# Mutations in a nanobody modelled against a *Pasteurella caecimuris* adhesin-like protein

The starting design was a 113-residue nanobody (VHH) directed at the surface-adhesin protein E-like domain-containing protein of *Pasteurella caecimuris*. All structures and outcomes described here were computed, and none was checked by experiment.

Target sequence (possibly one domain of the protein): MKKILFLLVISLSFSTYAALPNKYVKLGESENFIYYGNTEDGYGNGEAWIAFNNKSGRSSKIERWSASCGRNTISSNNYILYEKKDLTGKVLESSSYKRSGLSMGKTVFPDTVGEDVYNFICYGIY

Starting nanobody: QVQLQESGGGLVQPGGSLRLSCAASGTTVSITAMGWYRQAPGKERELVASINRGGRIYYAESVEGRFTISRDNVKNTLYLQMNSLKPEDTAMYYCRDFGSHSWGQGTQVTVSS

Co-folded model of the target and the binder:
């Protein structure tokens, strides 16, 4: 009688499962990024932190976004670029530049990152 | 690919009611944020109501208390119950899946005085 050797090969595929804290919820995807909204900021405050994971899996960034709810405009400022995904690794670059008093924002266009972020900030959509 | 098909539009008198339906395929209505938009002639398309993945609901101020958004996971369908309809509710109504940015073709609602 031949012994049948069962080799159980468990292939673990890590999809784009976020290792970010549970407070970050996926808002959508662009060509190069998966982006997440920080639910602790709450909707209706006009601002939120948005995390971006590069789809390559090698870098991430966080940006502060502001929406003029009712005016259909959105803007981003202040960012931190991280060496690794999920806002980990060394800080590679940061910007604290603001255009005080002249931050008009850009019109929100359909099917864009800006629309998804505007909907998150203004309506709590995710 | 996600496909959305609206139905239930029509002509109704002021004070009347309609129920819009949006049958979805290629997605599951319980795992994506969905909503209803409307567009009247010469106006921008506006968000009327939405429901997110966790069940959080938003209503535009102009429809709050009169319109009710809901979903049926068995039928994979999004609904908009519209009560106490007014002439200013006259518009093309569109269903949207926010997760895929998909739109239906729309259903016309006309409230005649």
């Amino acid at each position: 009688m031949k012994k049948i050797l069962f080799l159980l090969v468990i292939s673990l595929s890590f999809s784009t499962y976020a290792a970010l804290p549970n407070k970050y919820v996926k808002l959508g995807e662009s060509e190069n990024f998966i982006y997440y909204g920080n639910t602790e900021d709450g909707y209706g405050n006009g601002e939120a932190w948005i995390a971006f994971n590069n789809k390559s899996g090698r870098s991430s960034k966080i940006e502060r976004w502001s929406a003029s709810c009712g005016r259909n405009t959105i803007s981003s400022n202040n960012y931190i670029l991280y060496e690794k995904k999920d806002l980990t690794g060394k800080v590679l670059e940061s910007s604290s530049y603001k255009r005080s008093g002249l931050s008009m924002g850009k019109t929100v266009f359909p099917d864009t990152v800006g629309e998804d972020v505007y909907n998150f900030i203004c309506y709590g959509i995710y | 690919q996600v496909q959305l098909q609206e139905s239930g539009g029509g002509l109704v008198q002021p004070g009347g009611s309609l129920r819009l339906s949006c049958a979805a395929s290629g997605t599951t209505v319980s795992i994506t944020a969905m909503g209803w938009y409307r567009q009247a002639p010469g106006k921008e398309r506006e968000l009327v109501a939405s429901i997110n993945r966790g069940g959080r609901i938003y209503y535009a101020e102009s429809v709050e208390g009169r319109f009710t958004i809901s979903r049926d996971n068995v039928k994979n369908t999004l609904y908009l119950q519209m009560n106490s309809l007014k002439p200013e509710d006259t518009a093309m109504y569109y269903c949207r899946d926010f997760g895929s940015h998909s739109w239906g073709q729309g259903t016309q609602v006309t409230v005649s005085s």

Residues are numbered sequentially along each chain, without an antibody numbering scheme.

The nanobody sat against the target's C-terminal region. In CDR2, S50 lay against target I125, while N52 and R53 flanked target Y126. N52 hydrogen-bonded to the target backbone at G124, and R53 did so at K26 and Y126. R56 touched and hydrogen-bonded to target Y43, and Y58 joined framework L47 against target Y123. In CDR3, F98 contacted target I125, R96 formed salt bridges with target D111 and E115, and H101 lay against target D111 and D116, hydrogen-bonding to the latter.

Each variant was made from, and compared with, the running best, initially this design.

## 1. R53->I, R56->K, F98->L

Together, these mutations were predicted to weaken binding greatly. The variant could not be placed reliably on the target. The CDR2 arginines had hydrogen-bonded to the target's K26 backbone and Y43, and F98 in CDR3 had covered target I125. Shorter side chains may have loosened several anchors at once, but their effects could not be separated.

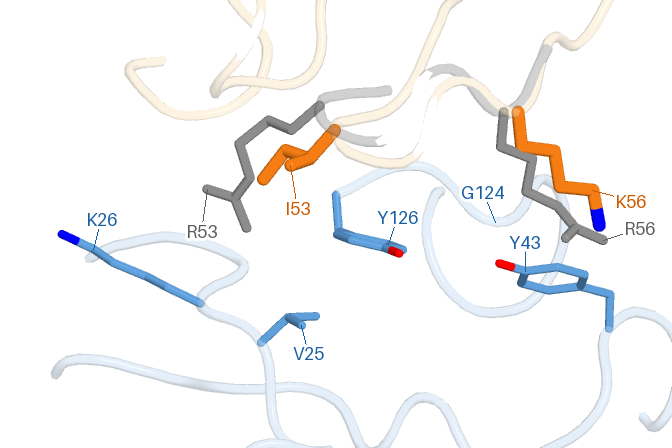
R53->I and R56->K near target K26, Y43 and Y126, with old side chains gray, new ones orange and target residues blue. Here and below, any dashes link polar atoms that lie close in one sampled model; the text follows the consensus of the predictions, so the two can differ.

## 2. A33->V, N52->F

This variant was a much poorer predicted binder, and its position on the target was uncertain. A33 in CDR1 had only grazed target I125 and Y126. Phenylalanine could not reproduce the side-chain hydrogen bond from CDR2 N52 to the target's G124 backbone, and both mutations added bulk where room may have been scarce.

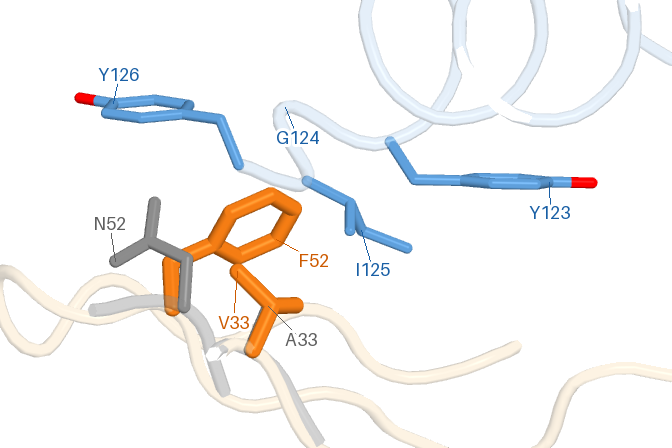
N52->F and A33->V near target G124, I125 and Y126, overlaid on the earlier design's pose.

## 3. A33->E, N52->D

Acidic residues at the same positions were expected to reduce affinity sharply. No dependable binding geometry emerged. Aspartate matches asparagine in size but lacks its hydrogen-bond donor, and both new charges would have faced the uncharged side chains of target I125 and Y126. Either feature could have been costly.

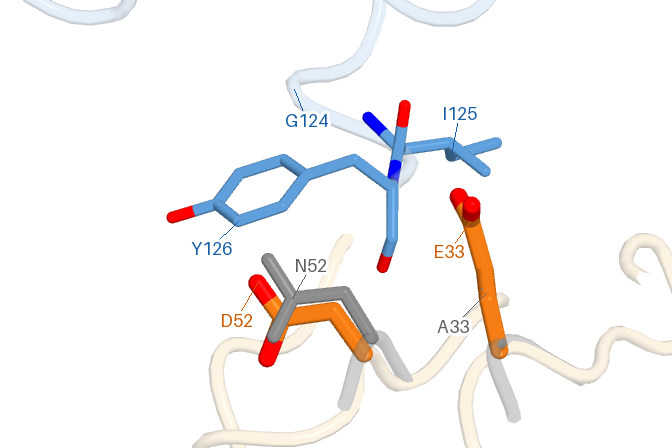
A33->E and N52->D near target G124, I125 and Y126, overlaid on the earlier design's pose.

## 4. I31->D, R96->K, H101->R

These mutations were predicted to strengthen binding. In CDR3, R101 formed a salt bridge with target D116, where histidine had made a hydrogen bond. It still lay against target D111 and added hydrogen bonds to target Y35 and the backbone of D111 and T112. K96 kept the salt bridge to target E115 but lost that to D111, while CDR1 position 31 made no consistent contact before or after.

A long, positive side chain at 101 plausibly suited this acidic patch, although the gain belonged to the mutations as a set. All three were carried forward.

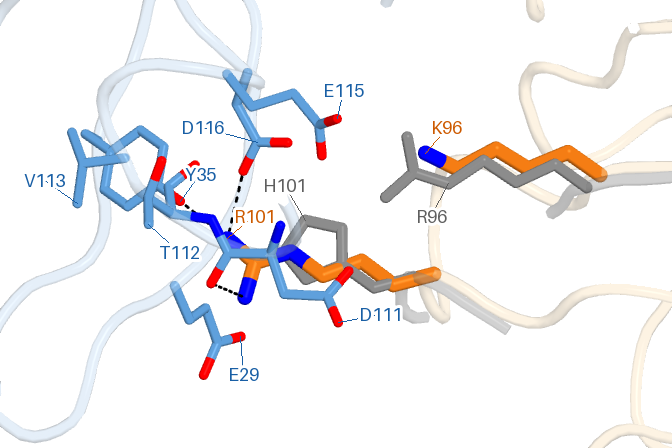
H101->R and R96->K near target Y35, D111, T112, E115 and D116.

## 5. R56->L, Y58->W

This CDR2 pair was expected to enhance affinity. L56 stayed against target Y43 without arginine's hydrogen bond, and W58 took over the contact with target Y123. Elsewhere, R53 lost its hydrogen bond to the target's K26 backbone, and R101 lost its bond to the T112 backbone. Better nonpolar packing against the target tyrosines may have outweighed these losses. Both mutations entered the running best.

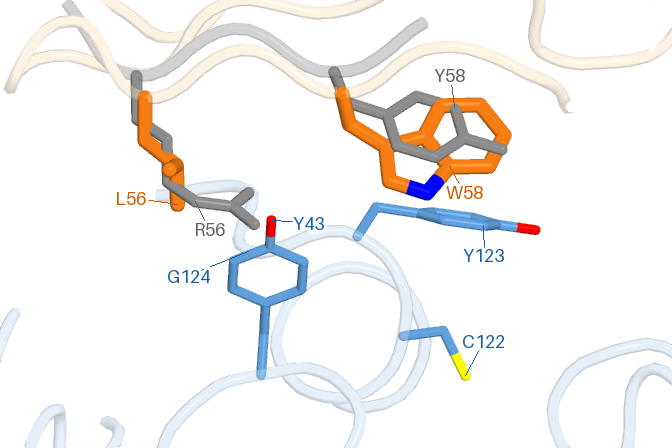
R56->L and Y58->W near target Y43, C122 and Y123.

## 6. S50->D, L56->F

The two CDR2 mutations were predicted to destabilize the complex severely. The model found no convincing arrangement of the chains. S50 had lain against hydrophobic target I125, a poor neighbour for a charged aspartate. Phenylalanine seemed chemically compatible with target Y43, the partner of L56, but its own effect remained unknown.

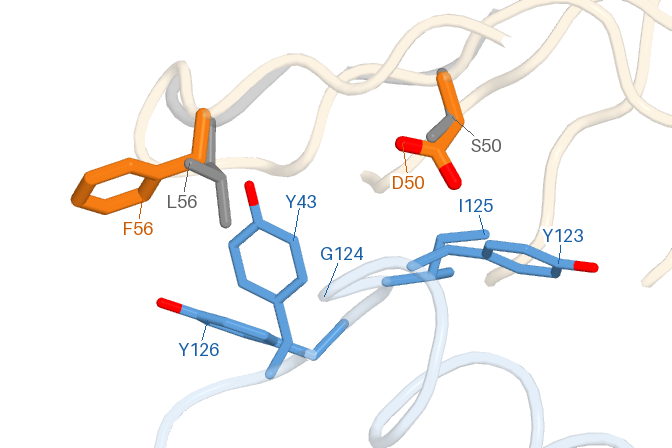
L56->F and S50->D near target Y43, Y123 and I125, overlaid on the earlier design's pose.

## 7. S50->Y, I57->V, W58->Y

By the score, this CDR2 variant was far inferior to the running best. Its placement was unreliable. Tyrosine at 50 may have been too large for the space beside target I125, and reverting 58 offered a smaller ring to target Y123. I57 had made only marginal contact with target Y43.

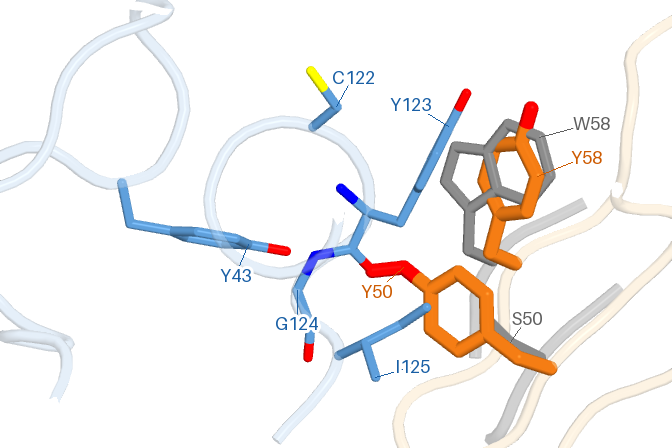
S50->Y and W58->Y near target Y43, Y123 and I125.

## 8. L56->I, K96->F

A large loss of affinity was expected from this pair. The nanobody shifted on the target, and R101 lost its hydrogen bond to the target's D111 backbone, although I56 in CDR2 still touched target Y43. In CDR3, K96 had by now been only brushing target E115, and F96 made no lasting contact. Removing a positive charge near the acidic patch, or altering the branching at 56, might have prompted the shift.

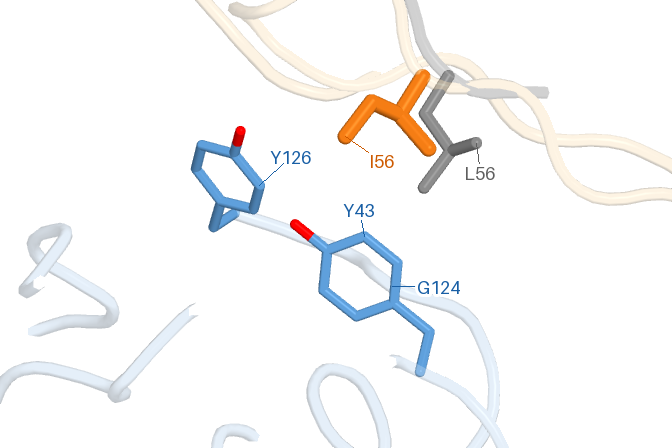
L56->I near target Y43, G124 and Y126.

## 9. R101->T

This single CDR3 mutation was predicted to weaken binding drastically. No well-defined complex was obtained. R101 had lain along target D111, hydrogen-bonded to its backbone and formed a salt bridge with target D116. Short, neutral threonine presumably lacked the reach and charge to replace it, suggesting that this position anchored the interface.

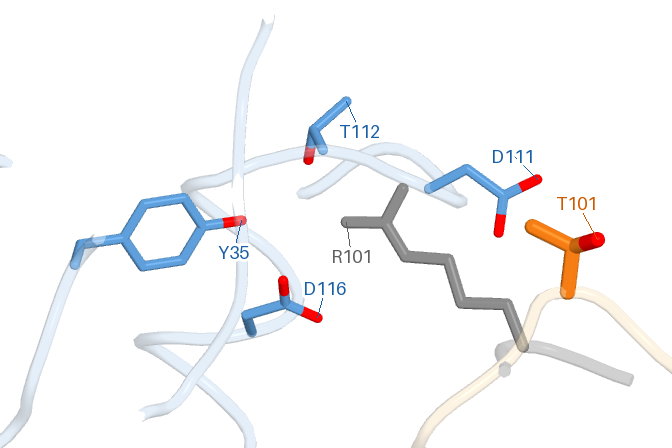
R101->T near target Y35, D111, T112 and D116, overlaid on the earlier design's pose.

## 10. A33->R

Arginine at this CDR1 position gave a far poorer predicted binder. The nanobody could no longer be positioned with confidence. In the running best, A33 had settled against target Y126, and a site fitting a methyl group probably could not accommodate a long, charged side chain.

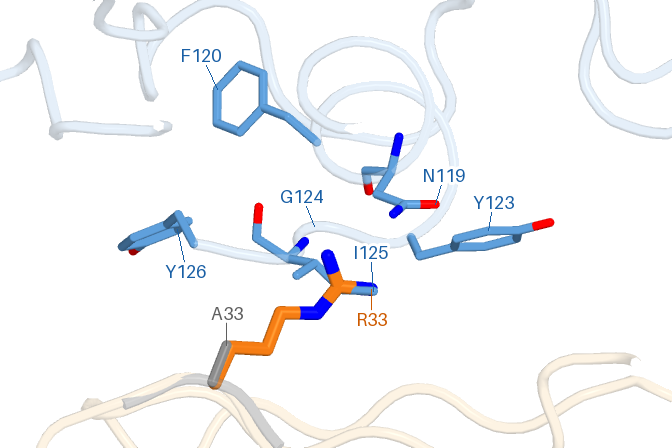
A33->R near target N119, I125 and Y126, overlaid on the earlier design's pose.

## 11. L56->Y

Tyrosine at this CDR2 position was predicted to stabilize the complex. Y56 retained leucine's contact with target Y43 and also reached target G124, while R53 recovered its hydrogen bond to the target's K26 backbone. The broad ring probably covered this surface more fully than leucine had. The gain could be assigned to this mutation alone, and the variant became the running best.

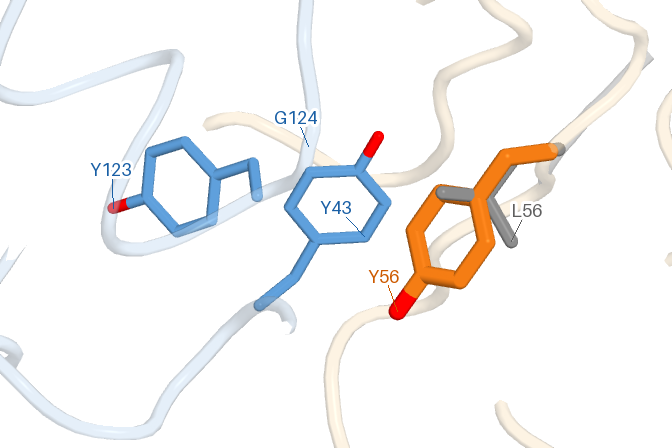
L56->Y near target Y43, Y123 and G124.

## 12. Y56->K, W58->Y, R101->K

This combination was expected to reduce affinity substantially. In CDR2, K56 lost tyrosine's contacts with target Y43 and G124, while Y58 remained against target Y123. In CDR3, K101 preserved the salt bridge to target D116 but neither touched target D111 nor bonded to its backbone. Lysine thus supplied charge without arginine's other interactions, though the loss could not be apportioned among the mutations.

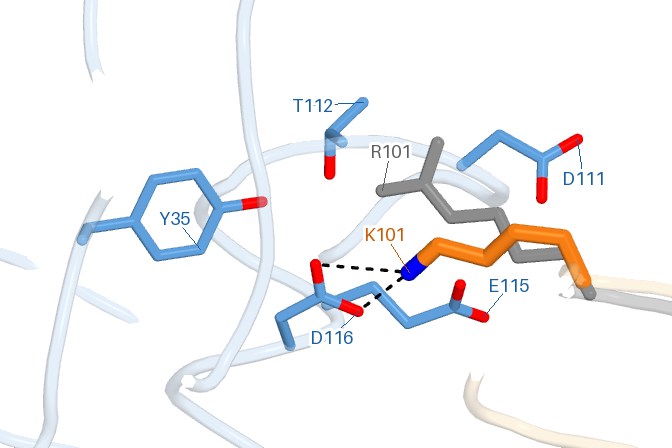
R101->K near target D111, T112, E115 and D116.

## 13. S50->M

Methionine at this CDR2 position was markedly inferior by the score. M50 contacted target I125 just as serine had, so the contacts did not explain the result. Since a hydrophobic side chain should suit isoleucine chemically, excess size was a plausible cause.

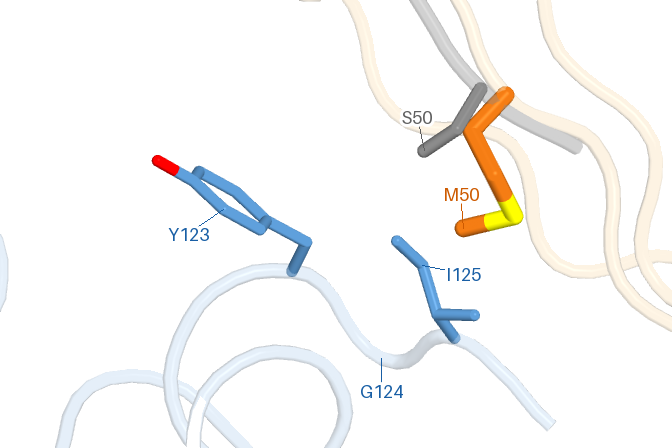
S50->M near target Y123, G124 and I125.

## 14. S50->N, R53->I

These CDR2 mutations were predicted to weaken binding, though not drastically. N50 stayed against target I125 and gained a hydrogen bond to the target's Y123 backbone. I53 kept the contact and backbone-to-backbone hydrogen bond with target Y126 but lost arginine's bond to the target's K26 backbone. The new bond apparently did not compensate for that loss, for extra bulk at 50, or for both.

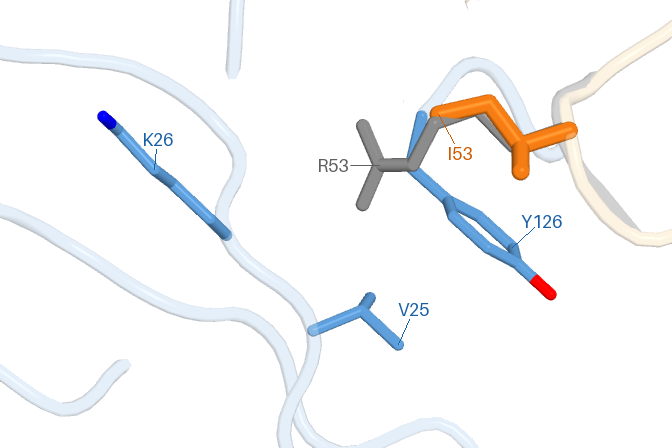
R53->I near target V25, K26 and Y126.

## 15. A33->R

Repeated on the running best that now carried Y56, this CDR1 mutation was again predicted to destabilize the complex severely. Alanine's snug contact with target Y126 gave way to an uncertain binding mode. The change at 56 had apparently made no room for arginine.

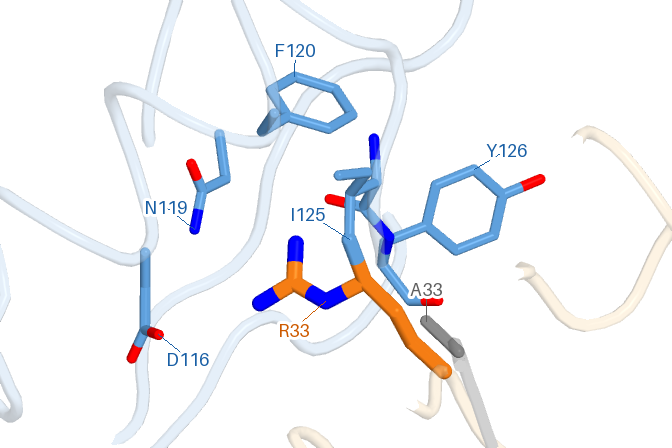
A33->R near target D116, N119, I125 and Y126.

## 16. S50->M, R101->Y

The pair produced a much poorer predicted binder, with no trustworthy placement on the target. Tyrosine in CDR3 could not keep the salt bridge from R101 to target D116. However, methionine in CDR2, beside target I125, had already been damaging alone, so the separate cost of Y101 was unknown.

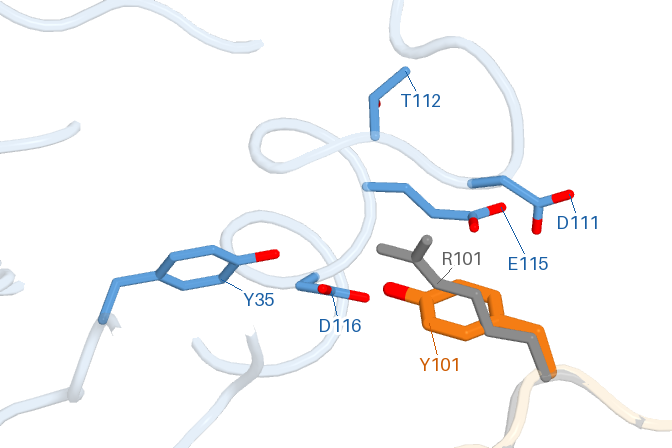
R101->Y near target D111, E115 and D116, overlaid on the earlier design's pose.

## 17. S50->Y, N52->Q, F98->S

Affinity was expected to fall steeply with these mutations. The model did not settle on a credible complex. Around target I125, CDR2 position 50 gained bulk while CDR3 position 98 lost its aromatic ring. Glutamine kept the amide of N52, but its extra length may have misaligned the hydrogen bond to the target's G124 backbone.

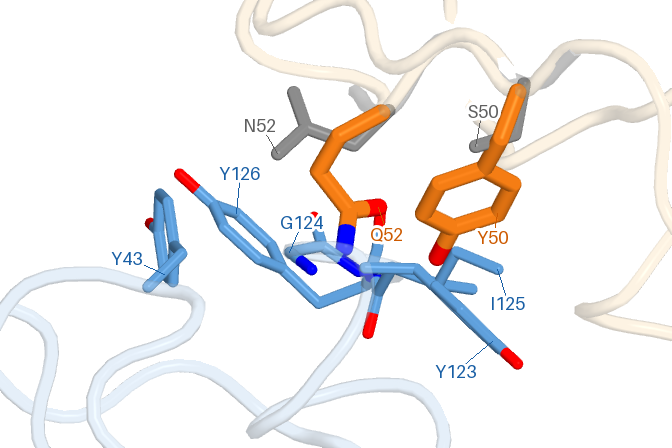
N52->Q and S50->Y near target G124, I125 and Y126, overlaid on the earlier design's pose.

## Final design and the target's preferences

Variant 11 was the best overall, carrying I31->D, R56->Y, Y58->W, R96->K and H101->R relative to the start. It was a far better predicted binder than the starting design, and its interface was modelled with confidence.

Final nanobody: QVQLQESGGGLVQPGGSLRLSCAASGTTVSDTAMGWYRQAPGKERELVASINRGGYIWYAESVEGRFTISRDNVKNTLYLQMNSLKPEDTAMYYCKDFGSRSWGQGTQVTVSS

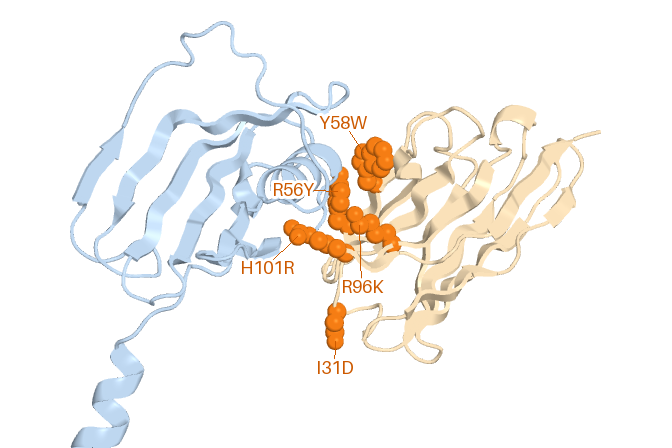
The whole final complex, with the target pale blue, the nanobody pale orange and side chains differing from the start shown as orange spheres.

The predictions favored a nanobody that surrounded the target's Y123 to Y126 segment and reached its acidic patch. Aromatic residues suited the target tyrosines: Y56 against Y43 and G124, and W58, alongside L47, against Y123. Only the gain from Y56 was isolated. At 101, they favored arginine, which combined a salt bridge to target D116 with packing and a backbone hydrogen bond at target D111.

Small residues were preferred at nanobody positions 33 and 50, against target Y126 and I125. The predictions also favored retaining N52 and R53 for their hydrogen bonds to the target backbone, and F98 for its hydrophobic contact with target I125, although these were only changed in combination. D31 and K96 had no demonstrated benefit of their own.

The clearest changes to avoid were arginine at 33, methionine at 50 and threonine at 101. More broadly, the predictions disfavored bulk or charge beside target I125 and Y126, and the loss of arginine's reach toward target D111 and D116.